# Nanobody swaps at a loop-rich surface of a GIY-YIG nuclease

The surface covered by the binder, on a GIY-YIG nuclease family protein from Pseudomonadota, consisted mostly of loops and mixed aromatic with charged side chains. All structures and binding effects described here were computed, not measured.

Target sequence, possibly one domain of the protein: MTSETPGPKRTDGWVYVLSNPAWPGYVKVGSSLDARDRLRSYQTSSPFRDYTLECLVQVPDRRGFERSLHTALEGHRVGHTEWFRVHPQDVRNILNDMNKELP

Starting nanobody: QVQLVESGGGLVQPGGSLRLSCVDSRSYIRLSITNWYRQAPGKERELVAALDITGRTYYADSVKGRFTISRDNAKNTVYLQMRDLKPEDTAVYYCNLTSPEFDDGGPWGQGTQVTVSS

Structure prediction before any mutation:
Amino acid sequence: MTSETPGPKRTDGWVYVLSNPAWPGYVKVGSSLDARDRLRSYQTSSPFRDYTLECLVQVPDRRGFERSLHTALEGHRVGHTEWFRVHPQDVRNILNDMNKELP
Amino acid sequence: QVQLVESGGGLVQPGGSLRLSCVDSRSYIRLSITNWYRQAPGKERELVAALDITGRTYYADSVKGRFTISRDNAKNTVYLQMRDLKPEDTAVYYCNLTSPEFDDGGPWGQGTQVTVSS
Repeated sequence: MTSETPGPKRTDGWVYVLSNPAWPGYVKVGSSLDARDRLRSYQTSSPFRDYTLECLVQVPDRRGFERSLHTALEGHRVGHTEWFRVHPQDVRNILNDMNKELP
Repeated sequence: QVQLVESGGGLVQPGGSLRLSCVDSRSYIRLSITNWYRQAPGKERELVAALDITGRTYYADSVKGRFTISRDNAKNTVYLQMRDLKPEDTAVYYCNLTSPEFDDGGPWGQGTQVTVSS
């Protein structure tokens, strides 16, 4: 048997926005099936990784929503990373507008 | 390949002092946590000191009170002042930068050897 049929993939989950006082004016944007676990993993790494959860949104299509947020922030993207040079309040405003438009 | 240059290592007697320098040719030190690691033969690399852009510092317990990290932004340089050096401080010392510019993987220097021998 050369192929396997995996079980249904989960599309729902969380989109999160993190900041860190080590880098004021920057946020990191990602998505996860389990945002609590993801945040915990960020917090237990090296010194100065005292991340702050700025926004957390539960959505039916986490990767699609993350992609939409990345697109909205693309002009602020730091290189090829998932970091963006924006203030957290601006991202919260964008997220609130995007969340109001969810079906 | 080499984006950071460490210098200032050498051979010293126990109780001596050295000041290591880490120079960033692309001026990212102002935007980064600067980390000093060391690696002794046969041991894993360990973090000994760090300095973030806001001035917060970290020191490993084994070096507290003896090592001081500082930054000169005008020279794009971070220093590690090492005092009261002990044989167990013998290692290659590396600097490394962490910032959003590098996501989770910033540049490393080539290392500078510190040897403390009686």

Residues were numbered sequentially along each chain, not by an antibody scheme, and belong to the binder unless assigned to the target. The binding loops CDR1 and CDR2 lay against target Ala22, Trp23, Pro47 and Phe48, while CDR3 reached from target Trp23 to Lys28 and Thr81. Each step began from the best design so far.

## Around target Trp23 and Phe48

Swapping Thr98 to Glu left the ranking about the same. Both side chains rested against target Trp23. Asp103 gained a hydrogen bond to the backbone of target Glu82 but also approached its negative charge, effects that may have cancelled.

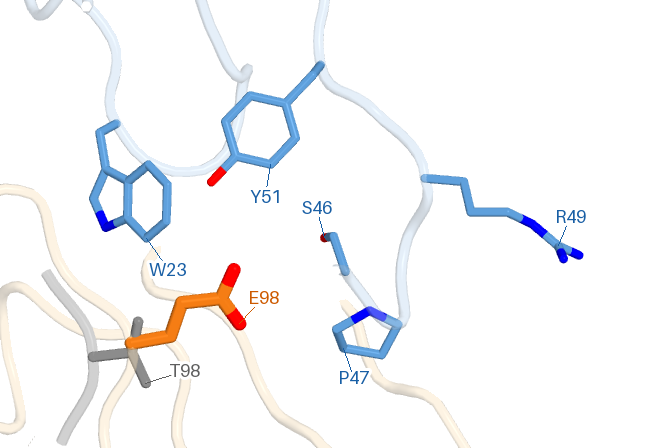
Thr98 to Glu near target Trp23 and Tyr51, with the old side chain gray, the new orange and target residues blue. Only one of the repeated predictions is pictured each time, with dashes for its possible hydrogen bonds; only those that persist from model to model count as bonds in the text.

Ile53 to Thr, Thr98 to Glu and Ser99 to Ala together ranked better and were carried forward. Position 53 traded packing against target Ala22 and Pro24 for a hydrogen bond to the Ala22 backbone. Glu98 hydrogen-bonded to target Tyr51, while position 99 still only grazed target Trp23. Asp103 bonded to the target Glu82 backbone, and Asp104 gained a salt bridge to target Arg38. These polar contacts plausibly helped, though no single swap could be credited.

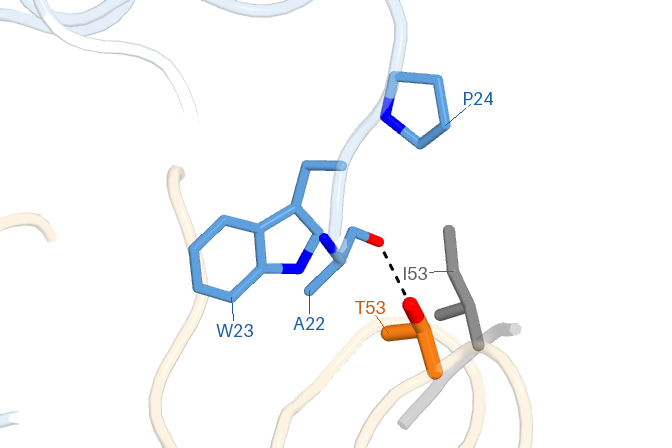
Ile53 to Thr beside target Ala22, Trp23 and Pro24.

The next step, Asn35 to Gln, Glu98 to Asp and Pro100 to Asp, ranked far worse and yielded no reliable pose. Pro100 had nestled against target Trp23, Tyr26 and Trp83, probably poor surroundings for a carboxylate. The shorter Asp98 may also have fallen short of target Tyr51.

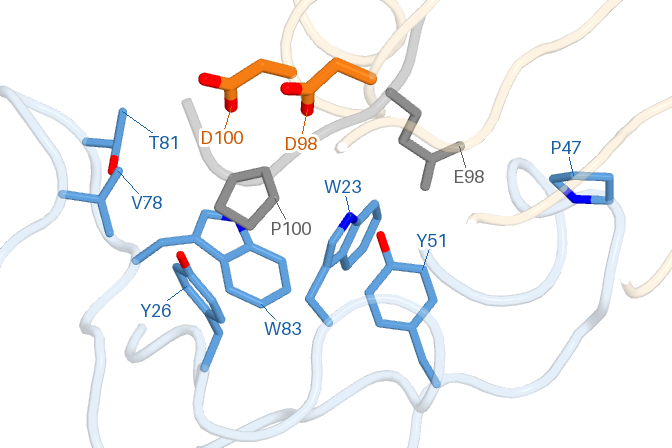
Pro100 to Asp and Glu98 to Asp, overlaid on the earlier pose near target Trp23 and Tyr51.

With Arg56 to Ile, Thr57 to Ile and Asp104 to Ser, the modelled interaction became much weaker, and the binder's placement was uncertain. The swaps removed the charges that had paired Arg56 with target Asp50, and Asp104 with target Lys28 and Arg38. Either loss could have contributed.

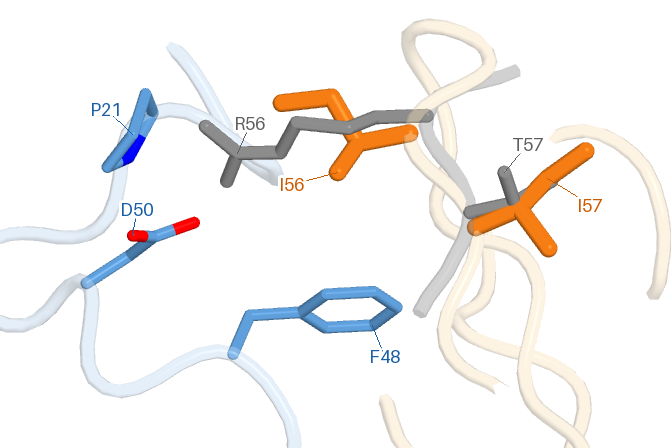
Arg56 to Ile and Thr57 to Ile near target Phe48 and Asp50.

Combining Thr53 to Val, Glu98 to Trp and Pro100 to Leu ranked far worse, leaving no dependable complex to inspect. Two side chains that had hydrogen-bonded to target Ala22 and Tyr51 became hydrophobic, and the added CDR3 bulk may have crowded target Trp23.

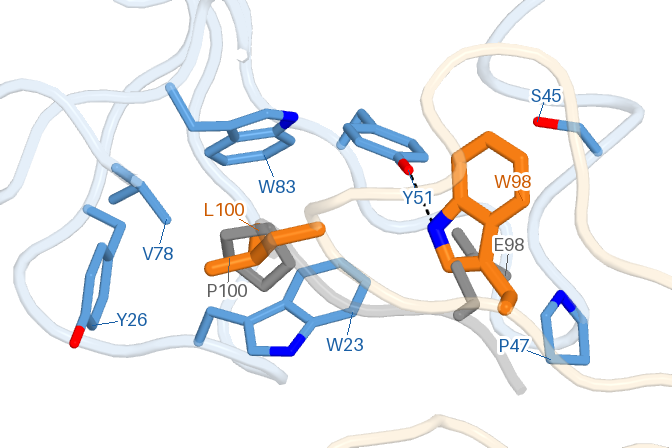
Pro100 to Leu and Glu98 to Trp near target Trp23, Tyr26 and Tyr51.

Tyr28 to Phe, Ala99 to Ser and Glu101 to Ala made little difference to the ranking and were not kept. Binder position 28 had no lasting contact either way, and Ala101 only brushed target Val78, where glutamate had packed. Gains elsewhere, including a hydrogen bond from Glu98 to target Ser46, may have compensated.

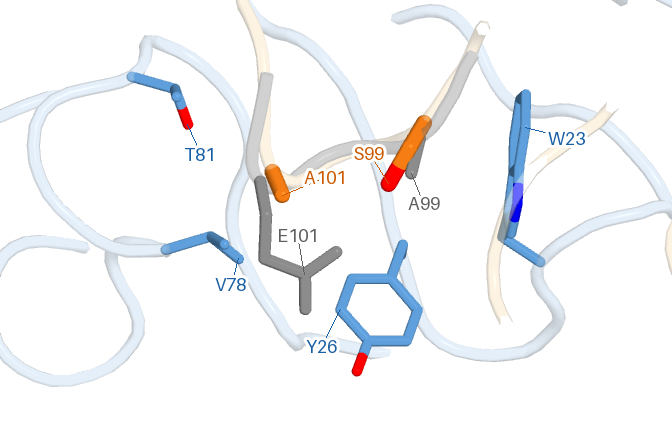
Glu101 to Ala and Ala99 to Ser near target Trp23 and Val78.

On its own, Pro100 to Gly greatly weakened the modelled interaction, and no trustworthy pose emerged. Glycine lacks the ring that had met target Trp23, Tyr26 and Trp83, and it frees a backbone that proline restrains. Both packing and loop shape probably suffered.

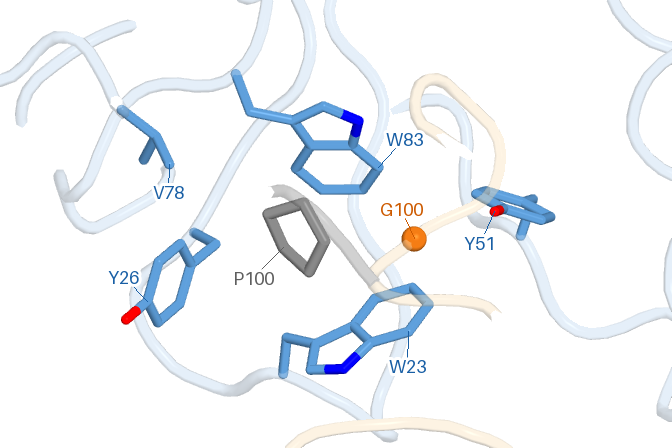
Pro100 to Gly, overlaid on the earlier pose near target Trp23, Tyr26 and Trp83.

## CDR2 and the target's aromatic patches

The ranking held steady with Tyr58 to Phe, so tyrosine stayed. Both rings lay against target Pro47 and Phe48, suggesting that the hydroxyl added little.

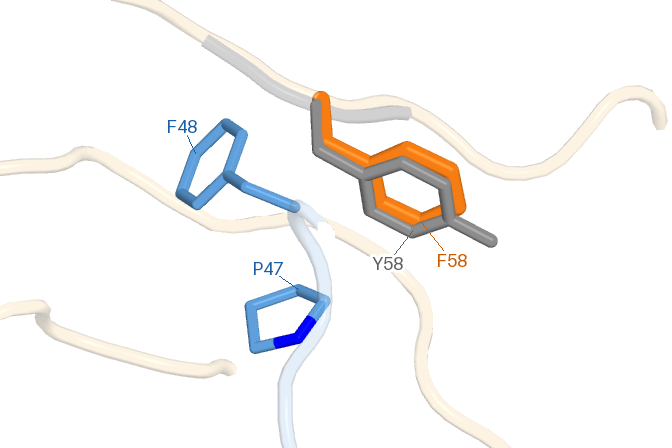
Tyr58 to Phe beside target Pro47 and Phe48.

Asp52 to Ser strengthened the modelled interaction and joined the best design so far. Both residues touched target Phe48, so the contacts alone did not explain the gain. A small neutral side chain may have been easier to bury beside that ring than a carboxylate, which is costly to strip of water.

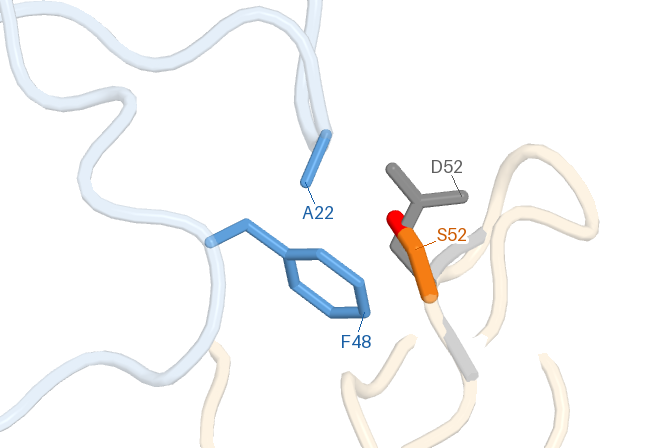
Asp52 to Ser beside target Ala22 and Phe48.

As a single swap, Pro100 to Leu ranked far worse. Leucine still reached target Trp23, Tyr26 and Trp83, but Glu98 lost its packing against target Trp23, as did Glu101 against target Val78. Hydrophobicity was apparently not enough, and proline may have held its neighbours in place.

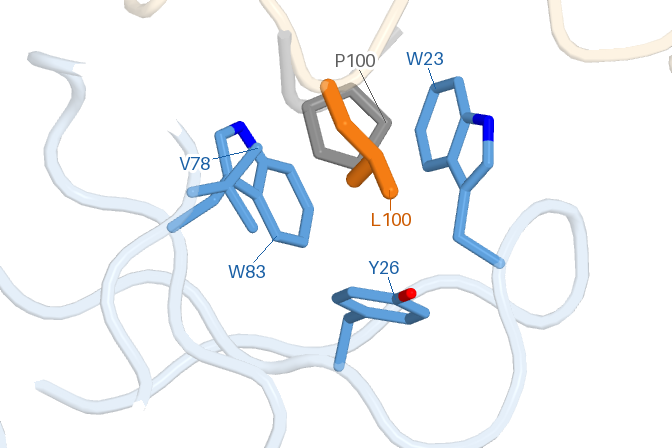
Pro100 to Leu among target Trp23, Tyr26 and Trp83.

Changing Thr53 to Trp made the modelled interaction much weaker, and the binder could not be placed reliably. Threonine had packed against target Ala22 and hydrogen-bonded to its backbone, a close fit that may not have suited a large indole.

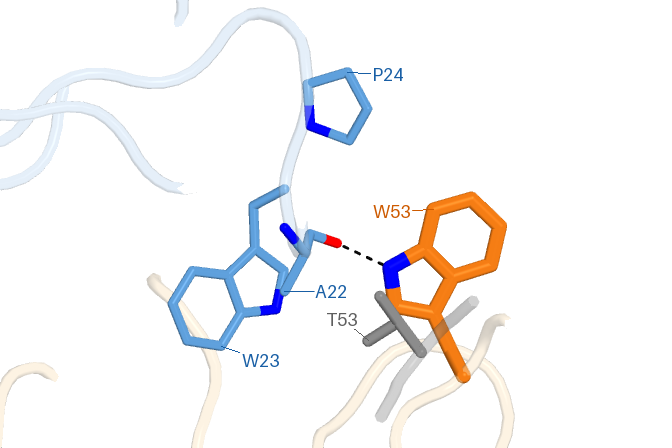
Thr53 to Trp near target Ala22, Trp23 and Pro24.

A step combining Thr54 to Asn, Thr57 to Val and Tyr58 to Ser ranked about level and was set aside. Positions 54 and 57 remained marginal to the interface. Serine kept the contact with target Phe48, which by then was Tyr58's only packing partner.

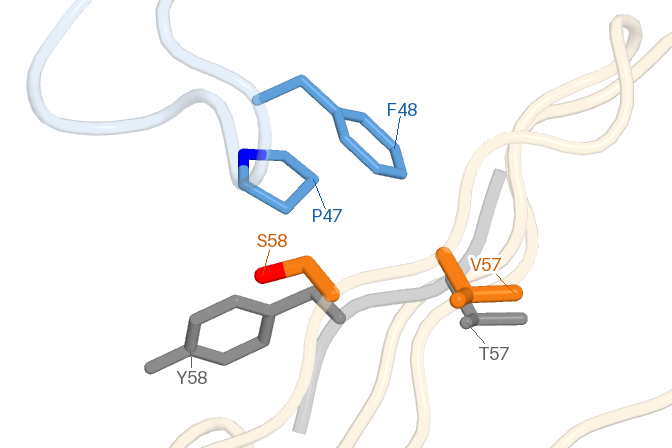
Tyr58 to Ser and Thr57 to Val near target Pro47 and Phe48.

Tyr58 to Leu ranked better and was retained. Leucine reached target Pro47 as well as Phe48, and Glu98 gained packing and a hydrogen bond with target Ser46. Since phenylalanine had earlier touched the same pair without benefit, leucine's branched shape may simply have fitted more closely.

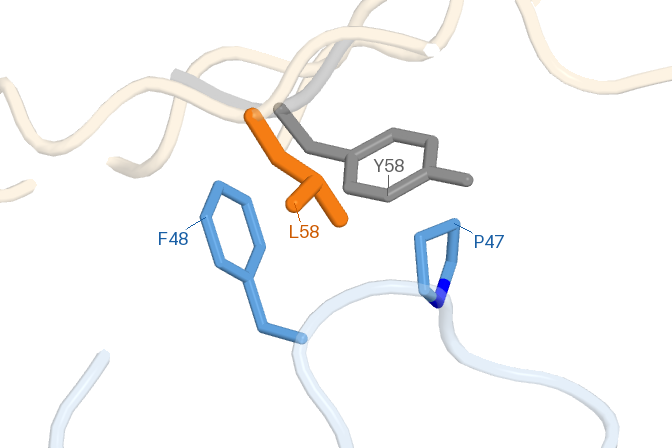
Tyr58 to Leu beside target Pro47 and Phe48.

## The target's nonpolar loops and charged flank

The modelled interaction weakened sharply with Ser32 to Arg, Ile33 to Ser and Asp104 to Tyr, and the pose was unresolved. Ile33 had spanned target Ala22, Trp23 and Phe48, while Asp104 had paired with target Lys28 and Arg38. Lost hydrophobic bulk and lost charge pairing were both plausible causes, but could not be separated.

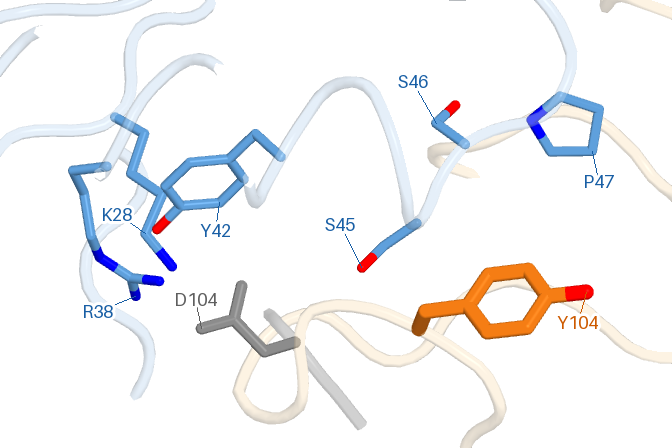
Asp104 to Tyr, overlaid on the earlier pose near target Lys28 and Arg38.

Thr53 to Trp, now in the design carrying Leu58, ranked far worse. This time a pose was obtained, and tryptophan kept both the packing and the backbone hydrogen bond at target Ala22. The contacts therefore left the drop unexplained.

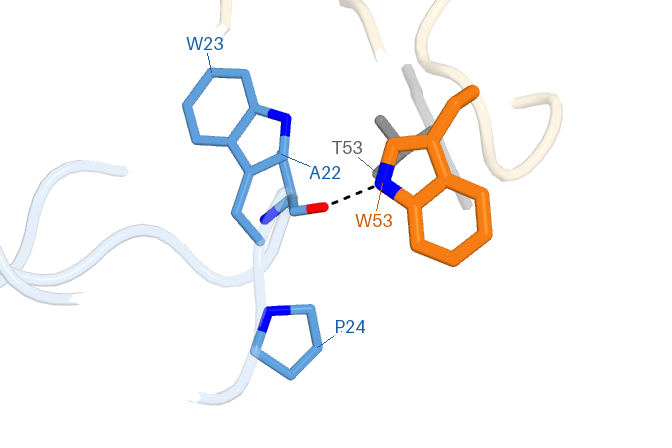
Thr53 to Trp beside target Ala22, Trp23 and Pro24.

Swapping Leu58 to Ser weakened the modelled interaction. Serine still met target Phe48, but both it and Asn35 lost target Pro47, and Glu98 lost its contacts with target Ser46. Leucine thus seemed to help seat this whole target loop.

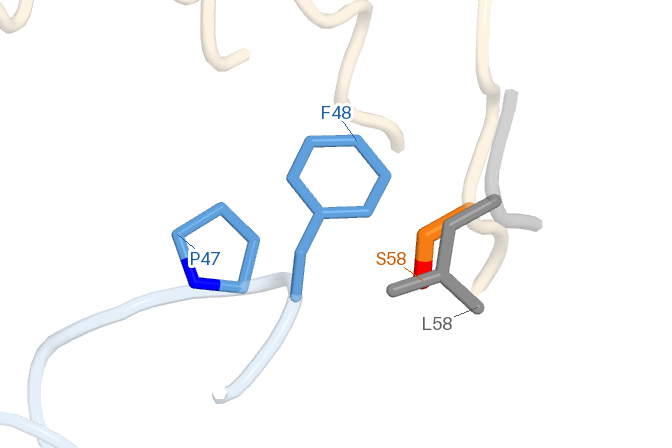
Leu58 to Ser beside target Pro47 and Phe48.

Together, Arg56 to Leu, Pro100 to Gly and Asp103 to Ala ranked far worse, without a credible pose. The salt-bridge partners of target Asp50 and Lys28 at positions 56 and 103 were gone, although the glycine swap alone had already caused a large drop in an earlier design.

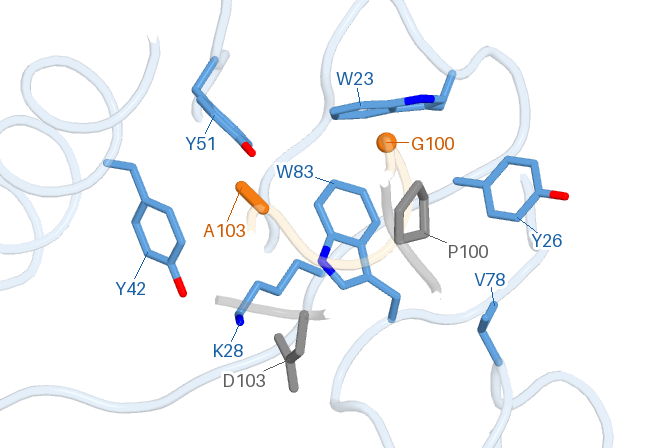
Pro100 to Gly and Asp103 to Ala, overlaid on the earlier pose near target Trp23, Lys28 and Trp83.

With Asp103 to Tyr, the design ranked worse. Tyrosine lay against target His80 and Thr81, and Pro100 gained a backbone hydrogen bond to the latter. However, position 103 gave up its salt bridge to target Lys28 and its bond to the target Glu82 backbone, and Asp104 lost its bridges to target Lys28 and Arg38. The new contacts apparently did not repay those losses.

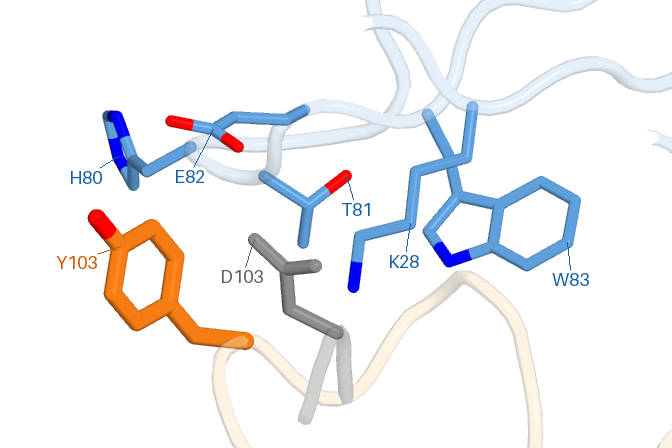
Asp103 to Tyr near target Lys28, His80 and Thr81.

## The whole interface

The best design overall carried Asp52 to Ser, Ile53 to Thr, Tyr58 to Leu, Thr98 to Glu and Ser99 to Ala. It ranked far better than the start, and its interface was predicted with confidence.

Final sequence: QVQLVESGGGLVQPGGSLRLSCVDSRSYIRLSITNWYRQAPGKERELVAALSTTGRTLYADSVKGRFTISRDNAKNTVYLQMRDLKPEDTAVYYCNLEAPEFDDGGPWGQGTQVTVSS

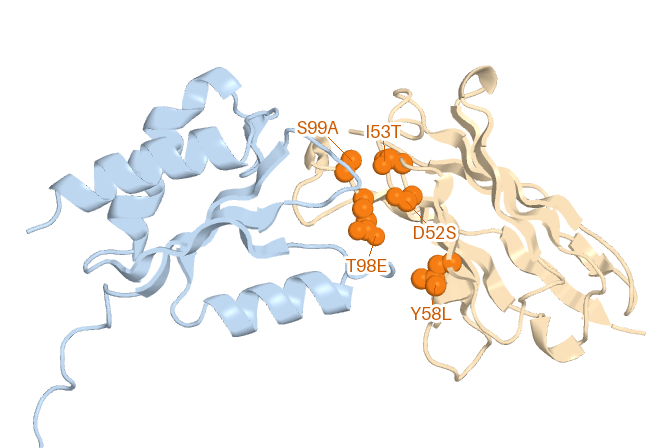
The final complex, with the target pale blue, the binder pale orange and side chains differing from the start as orange spheres.

The predictions favored proline at 100 against target Trp23, Tyr26 and Trp83, leucine at 58 over target Pro47 and Phe48, small neutral serine at 52, and aspartate at 103 facing target Lys28. With less certainty, because the evidence came from combined swaps, they favored hydrogen-bonding Thr53 and Glu98, hydrophobic Ile33, Arg56 opposite target Asp50, and Asp104 opposite target Lys28 and Arg38. They disfavored replacing Pro100, placing tryptophan at 53, shrinking Leu58 to serine, and removing the charges that formed salt bridges.